The target was a DUF5062 family protein from Psychromonas, or possibly one domain of it, with this sequence: MKKIKNESQLLQHAIKLGAAYAVKRGYAGIDSTTSVKDKQECIYRLLVQDKLITPLNEADENTANIRHKLVIWIMKNLPADHSLLK

Its binding site combined a helical surface with the neighbouring loops. The binder was a 117-residue nanobody, and the starting design was: EVQLVESGGGLVQPGRSLTLSCAASGFKVSSRSMGWYRQAPGKQRELVAAILALLTKYADSVKGRFTISRDNAKNSIYLQMNSLRPEDTALYYCAAEKDDLSDELYWGQGTQVTVSS

This is the structural model for those sequences.
Amino acid sequence: MKKIKNESQLLQHAIKLGAAYAVKRGYAGIDSTTSVKDKQECIYRLLVQDKLITPLNEADENTANIRHKLVIWIMKNLPADHSLLK
Amino acid sequence: EVQLVESGGGLVQPGRSLTLSCAASGFKVSSRSMGWYRQAPGKQRELVAAILALLTKYADSVKGRFTISRDNAKNSIYLQMNSLRPEDTALYYCAAEKDDLSDELYWGQGTQVTVSS
Repeated sequence: MKKIKNESQLLQHAIKLGAAYAVKRGYAGIDSTTSVKDKQECIYRLLVQDKLITPLNEADENTANIRHKLVIWIMKNLPADHSLLK
Repeated sequence: EVQLVESGGGLVQPGRSLTLSCAASGFKVSSRSMGWYRQAPGKQRELVAAILALLTKYADSVKGRFTISRDNAKNSIYLQMNSLRPEDTALYYCAAEKDDLSDELYWGQGTQVTVSS
């Protein structure tokens, strides 16, 4: 079983790219004062809406599982030789 | 069963304000993308505003004048419409994303907004 190395840094990268994606899609509402938890939820829902990730079951929708979805998403969207994937 | 019920439409003079409400049942408004659409006679239905968690999006024609908001305790979304113009005249619909990843939306029945002197 493969460990998720650099999970915290991967999450930070996911939030950065997800926020930029939201702006490109015409959305506003998150900024430097927005909590990490709220940023994660915003990005998660946008990615689900745009069919870039599949939604969690409602019973499994919690902060930890949302974070995991975002980490997996960014790992699939980074170049295979990216330093965070090694 | 999902239901969306709009209210708050009416006849108003240009420059005035209205607040539209959409009460939802059958799901939590906090868990889905929701929005306001409008359709004027002879035109296609167009997005006016969307809300997705803390994210909001507006049509260019309403930016700065309209504000979408959500009240989780009342399970409702709202559209505050300021500085109304005759071209805002339309049937306004509340819409919600389905949870089955389809492109289809749930729709309310609509509430009429008429802006005329």

Effects on binding were assessed from how the interfaces scored in predicted complexes, so structures and outcomes alike were computed rather than measured. Residues are numbered sequentially along each chain, without an antibody numbering scheme.

At the start, the binder's CDR2 loop lay against target helix residues around Cys42 and Leu46 and followed the target loop from Gly26 to Ile30. CDR1 met the target's Arg45 and Gln49, while CDR3 reached its Lys51 and Pro55. Each candidate was compared with the parent sequence, meaning the best design up to that point.

The first candidate combined Ser31Trp in CDR1 with Thr56Ser in CDR2, and the modelled interaction got weaker. Binder Ser31 had made a backbone hydrogen bond to target Arg45, and the backbone of binder Thr56 had paired with that of target Ala28. The candidate could not be placed reliably on the target, so the effects of the added indole and the lost methyl group could not be told apart.

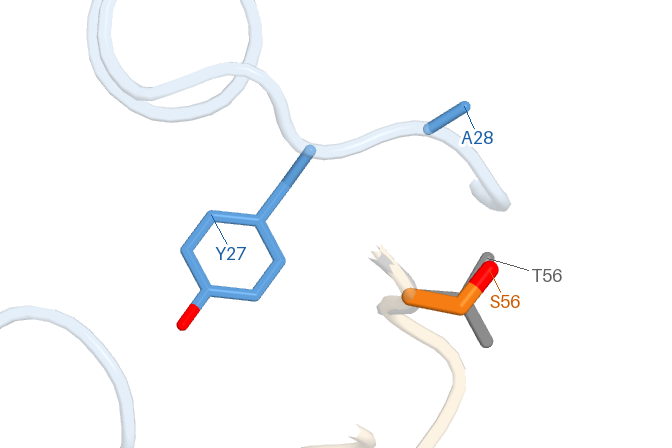
Thr56Ser beside target Tyr27 and Ala28, with the old side chain in gray, the new one in orange and target residues in blue. In every panel, a dashed line is a polar contact in that particular model; the description keeps to bonds found in a majority of the models.

Ser102Thr, in CDR3, left the modelled interaction about the same. The serine's backbone hydrogen bond to target Lys51 gave way to a marginal contact with that residue, which suggested that the bond contributed little. The parent sequence was retained.

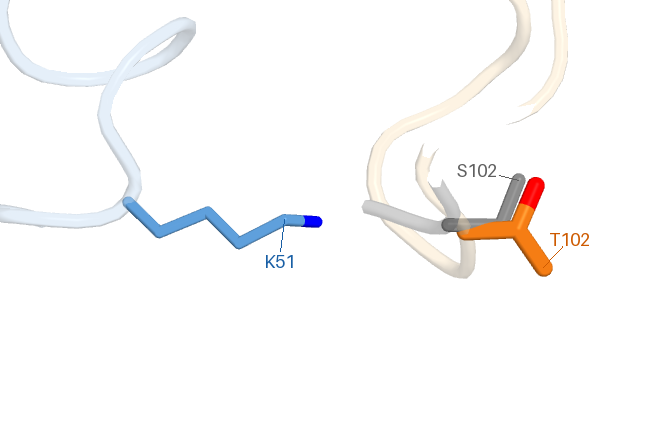
Ser102Thr shown with target Lys51.

A longer side chain at that position, Ser102Gln, also made no appreciable difference to the modelled interaction. Glutamine likewise lost the hydrogen bond and only grazed target Lys51. The position seemed tolerant of different polar residues, and serine stayed.

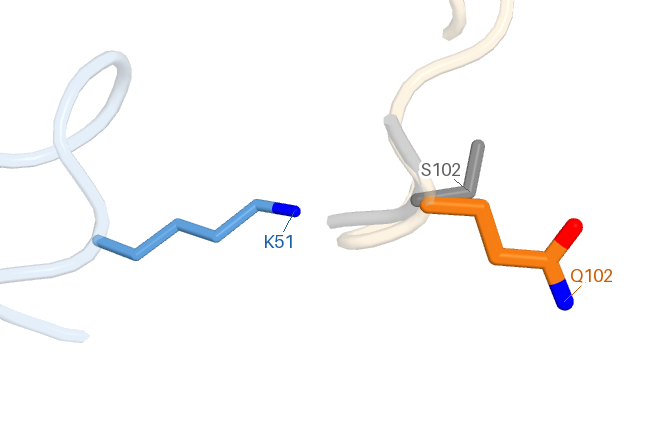
Ser102Gln shown with target Lys51.

With Arg32Lys in CDR1 and Thr56Phe in CDR2, the modelled interaction got stronger. Binder Phe56 kept the backbone pairing with target Ala28 and added packing against Ala28 and Gly29, while binder Ser33 gained packing against target Gln49. Small loop residues leave their backbone exposed, offering a surface on which an aromatic ring can rest. Neither residue at binder position 32 touched the target consistently, making phenylalanine the likelier cause, although no candidate isolated it. Both replacements entered the parent sequence.

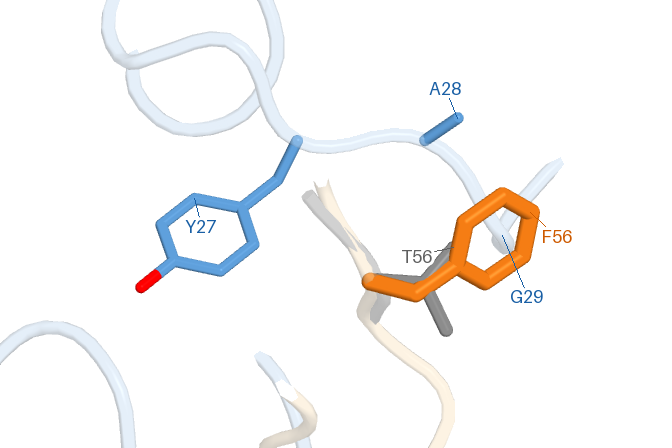
Thr56Phe beside target Tyr27, Ala28 and Gly29.

Leu55Gln, in CDR2, made the modelled interaction much weaker. The leucine had nestled among target Ala22, Tyr27, Ile30, Cys42 and Leu46, a largely nonpolar pocket formed by helix and loop residues. No dependable arrangement of the complex emerged with glutamine. Its amide would probably have had to shed water in that pocket without finding good hydrogen-bond partners.

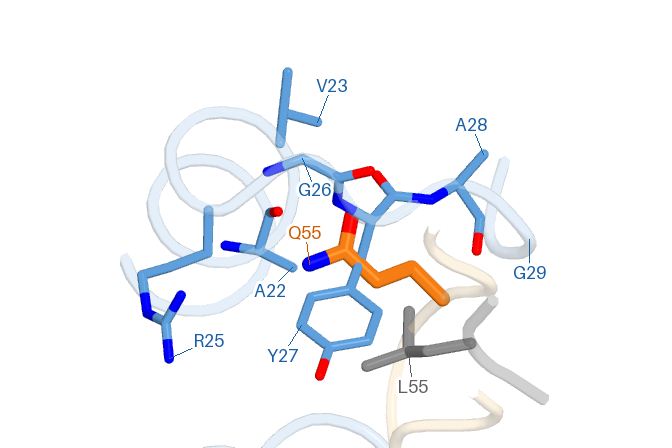
Leu55Gln laid onto the parent's pose, with target Ala22, Val23 and Arg25 through Gly29.

The next candidate carried Ala53Arg, also in CDR2, and its modelled interaction was weaker. Alanine had rested against target Cys42. Arginine kept that contact, reached target Glu41 and Arg45, and formed a salt bridge with Glu41, while binder Ser33 lost its packing against target Gln49. The added contacts did not account for the result. Crowding, or a positive charge so near target Arg45, may have outweighed them.

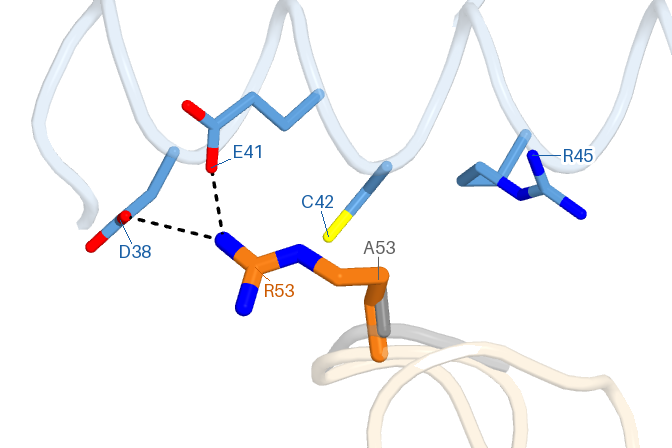
Ala53Arg among target Asp38, Glu41, Cys42 and Arg45.

After the CDR2 replacement Leu52Tyr, the modelled interaction weakened sharply. Leucine had fitted against Arg45, Leu46 and Gln49 on the target's helical surface, whereas the tyrosine candidate had no trustworthy placement. A plausible reading was that this spot could not accommodate a larger, rigid ring with a polar tip.

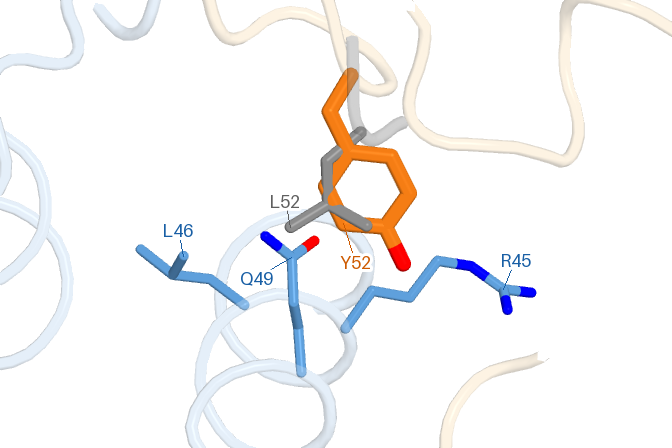
Leu52Tyr beside target Arg45, Leu46 and Gln49.

Pairing Ser33Lys in CDR1 with Lys57Ile in CDR2 gave a much weaker modelled interaction. Binder Ser33 had hydrogen-bonded to and packed against target Gln49. Binder Lys57 had lain along target Gly26 and Tyr27 and bonded to the backbone of target Arg25, despite that residue's like charge. The new complex was too uncertain to read contacts from, and either replacement could have been responsible.

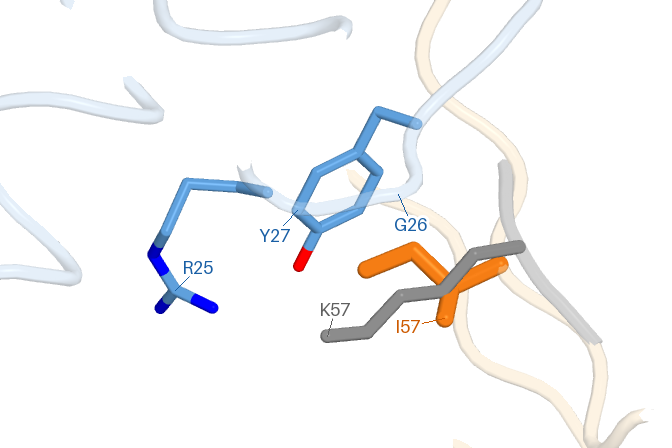
Lys57Ile laid onto the parent's pose, with target Arg25, Gly26 and Tyr27.

Ser33His with Lys57Tyr put rings at the same two positions, and the modelled interaction again became far weaker. The prediction settled on no reliable pose, leaving the fate of the contacts with target Gln49 and Arg25 through Tyr27 unknown. Both pairs had enlarged a small serine and removed a flexible lysine, so they did not reveal which change mattered more.

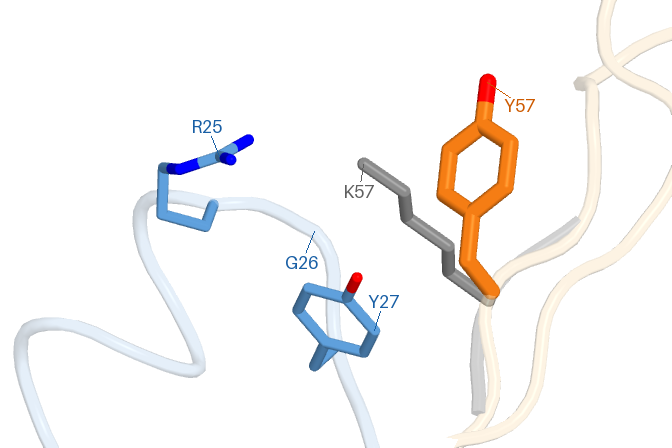
Lys57Tyr laid onto the parent's pose, with target Arg25, Gly26 and Tyr27.

Ser33Thr, made alone, weakened the modelled interaction. Threonine preserved both the hydrogen bond and the packing with target Gln49, so the contacts offered no explanation. Its extra methyl group may have made the local fit less comfortable.

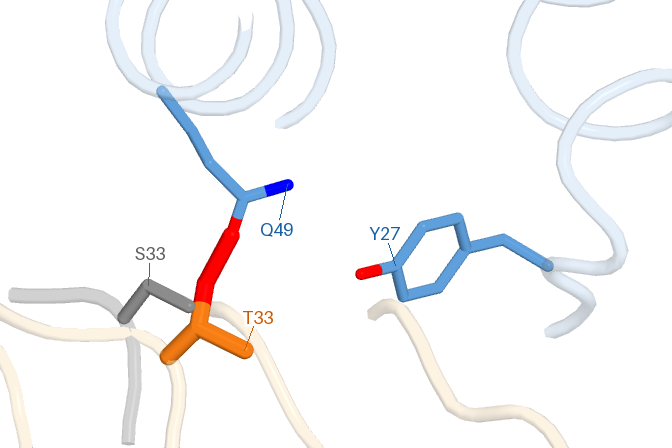
Ser33Thr shown with target Tyr27 and Gln49.

In CDR3, Asp103Gln left the modelled interaction essentially unchanged. The aspartate had formed a salt bridge with target Lys51 in the starting design, but in the current parent it only brushed that lysine, as did glutamine. The negative charge appeared dispensable in this setting, though the replacement was not carried forward.

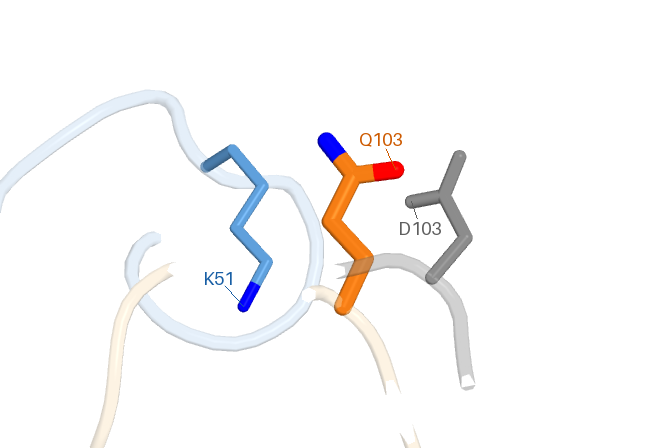
Asp103Gln shown with target Lys51.

Ser31Lys, in CDR1, strengthened the modelled interaction. Where serine had offered a backbone hydrogen bond to target Arg45, lysine lay against Arg45 and formed a salt bridge with target Glu61. Its length and terminal charge probably let it use an acidic loop residue beyond the reach of serine. This candidate became the parent sequence.

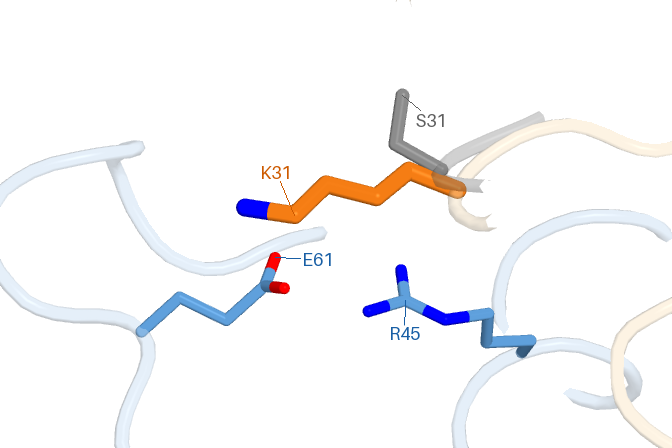
Ser31Lys beside target Arg45 and Glu61.

With Leu52Asp in CDR2, the modelled interaction got much weaker. The leucine had covered target Arg45, Leu46 and Gln49, and no credible pose was found once it was replaced. Although aspartate might have been expected to pair with the arginine, losing nonpolar surface and burying a charge likely cost more. Together with the tyrosine result, this pointed to a need for both the shape and the hydrophobicity of leucine.

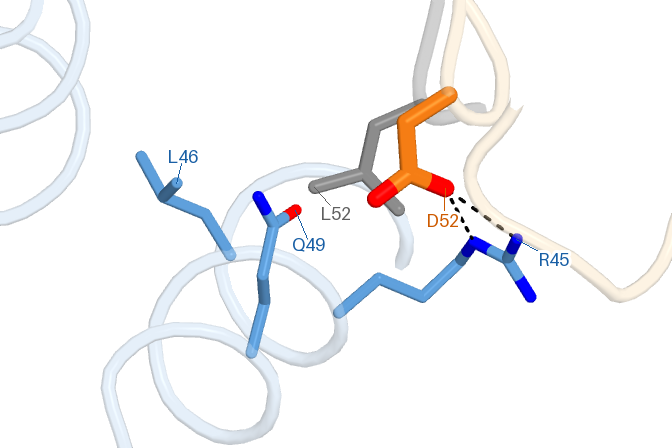
Leu52Asp beside target Arg45, Leu46 and Gln49.

The CDR1 replacement Ser33Ala produced a weaker modelled interaction. Alanine still touched target Gln49 but had no hydroxyl with which to make the hydrogen bond. Since threonine had kept that bond and also lost ground, the position seemed to favor a hydroxyl on a small, unbranched side chain.

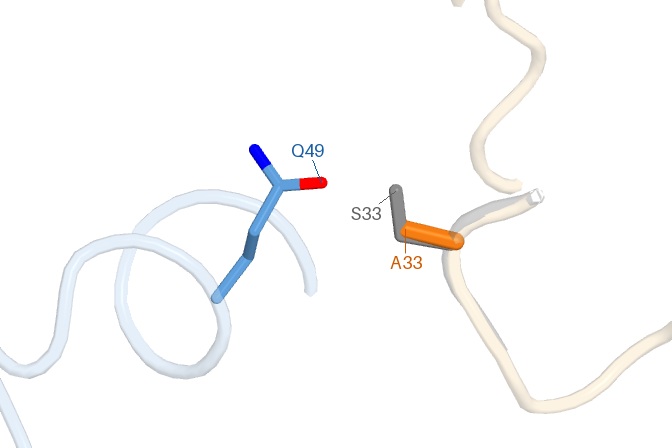
Ser33Ala shown with target Gln49.

Asp100Arg reversed a charge in CDR3, and the modelled interaction grew stronger. Aspartate had made no lasting contact with the target. Arginine lay against target Val48 and Pro55, made a backbone hydrogen bond to Lys51, bonded to the backbone of Leu56 and formed a salt bridge with Glu61. Its hydrocarbon stem suited the nonpolar residues, and its charged tip suited the oxygen atoms beyond them.

Elsewhere, binder Ser30 gained a backbone hydrogen bond to target Arg45, and binder Leu101 regained contact with target Pro55. Binder Lys31 gave up its bridge to target Glu61 and its packing against Arg45, and binder Ser33 lost its packing against target Gln49. Arg100 had apparently taken over Glu61 as a partner, and it joined the parent sequence.

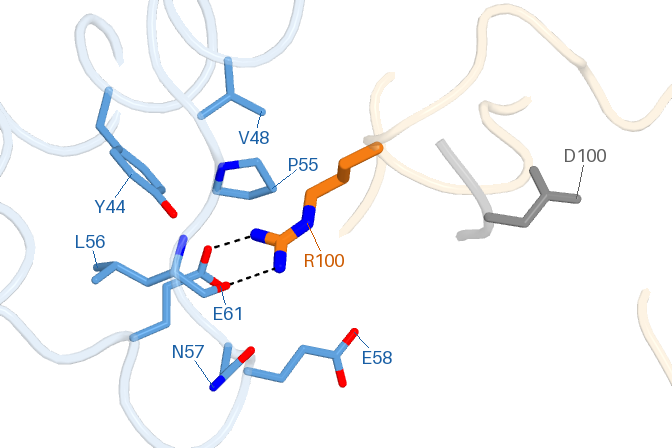
Asp100Arg, with the old binder laid onto the new pose, near target Tyr44, Val48, Pro55 through Glu58, and Glu61.

Shortening a CDR3 side chain through Glu97Asp made the modelled interaction weaker. Glutamate had had no persistent target contact, and aspartate only skimmed target Gln49. However, binder Arg100 lost its contacts with target Val48 and Lys51, and binder Ser30 lost its bond to target Arg45, while binder Lys31 recovered its Arg45 packing and Glu61 bridge. Glu97 may therefore have helped indirectly, by supporting the shape of CDR3, and it was retained.

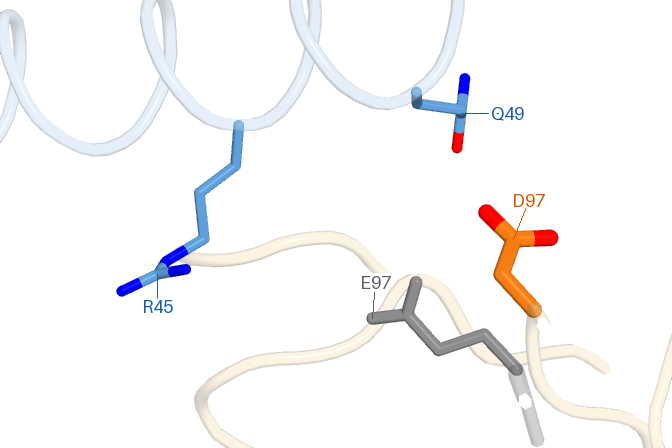
Glu97Asp shown with target Arg45 and Gln49.

For Leu54Gln, in CDR2, the modelled interaction held roughly steady. Glutamine kept the leucine's packing against target Asp38 and Cys42 and added a hydrogen bond to Asp38. The new bond may simply have offset the cost of a more polar side chain, a trade that neighbouring position 55 had not tolerated. The parent sequence kept its leucine.

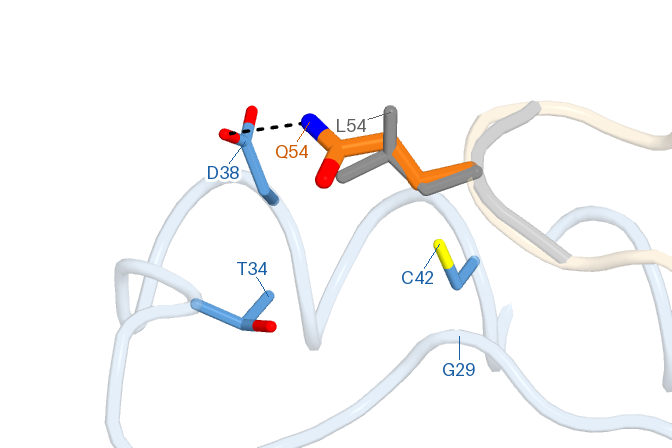
Leu54Gln among target Gly29, Thr34, Asp38 and Cys42.

The best design overall carried Ser31Lys, Arg32Lys, Thr56Phe and Asp100Arg. Its interface was predicted with confidence, and its modelled interaction was much stronger than that of the starting design. Its sequence was: EVQLVESGGGLVQPGRSLTLSCAASGFKVSKKSMGWYRQAPGKQRELVAAILALLFKYADSVKGRFTISRDNAKNSIYLQMNSLRPEDTALYYCAAEKDRLSDELYWGQGTQVTVSS

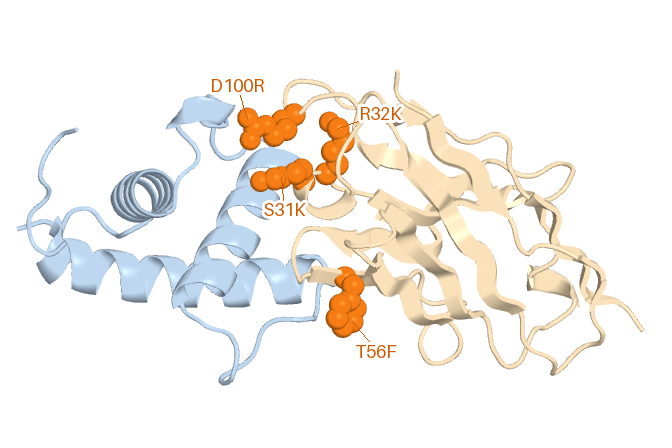
The whole final complex, with the target in pale blue, the binder in pale orange and side chains that differ from the start as orange spheres.

Taken together, the predictions favored a binder with a nonpolar core in CDR2: Leu52 against target Arg45, Leu46 and Gln49, and Leu55 in the pocket around target Tyr27, Ile30 and Cys42. Beside these, they favored a small residue at binder position 53 and, as tested together with Lys32, a phenylalanine at 56 over target Ala28 and Gly29. In CDR1, serine at 33 was the best partner tried for target Gln49. Long, positively charged side chains within reach of target Glu61 helped at both 31 and 100, with Arg100 holding the salt bridge when both were present. Binder positions 54, 102 and 103 accepted the polar replacements tried without clear gain or loss.

The predictions argued against polar or charged residues in place of Leu52 and Leu55, including the bulkier tyrosine at 52, and against arginine at 53 or a shortened Glu97. Changing Ser33 and Lys57 together was also strongly disfavored. An added salt bridge or hydrogen bond was not enough by itself, and appeared to help only where the whole side chain suited its surroundings.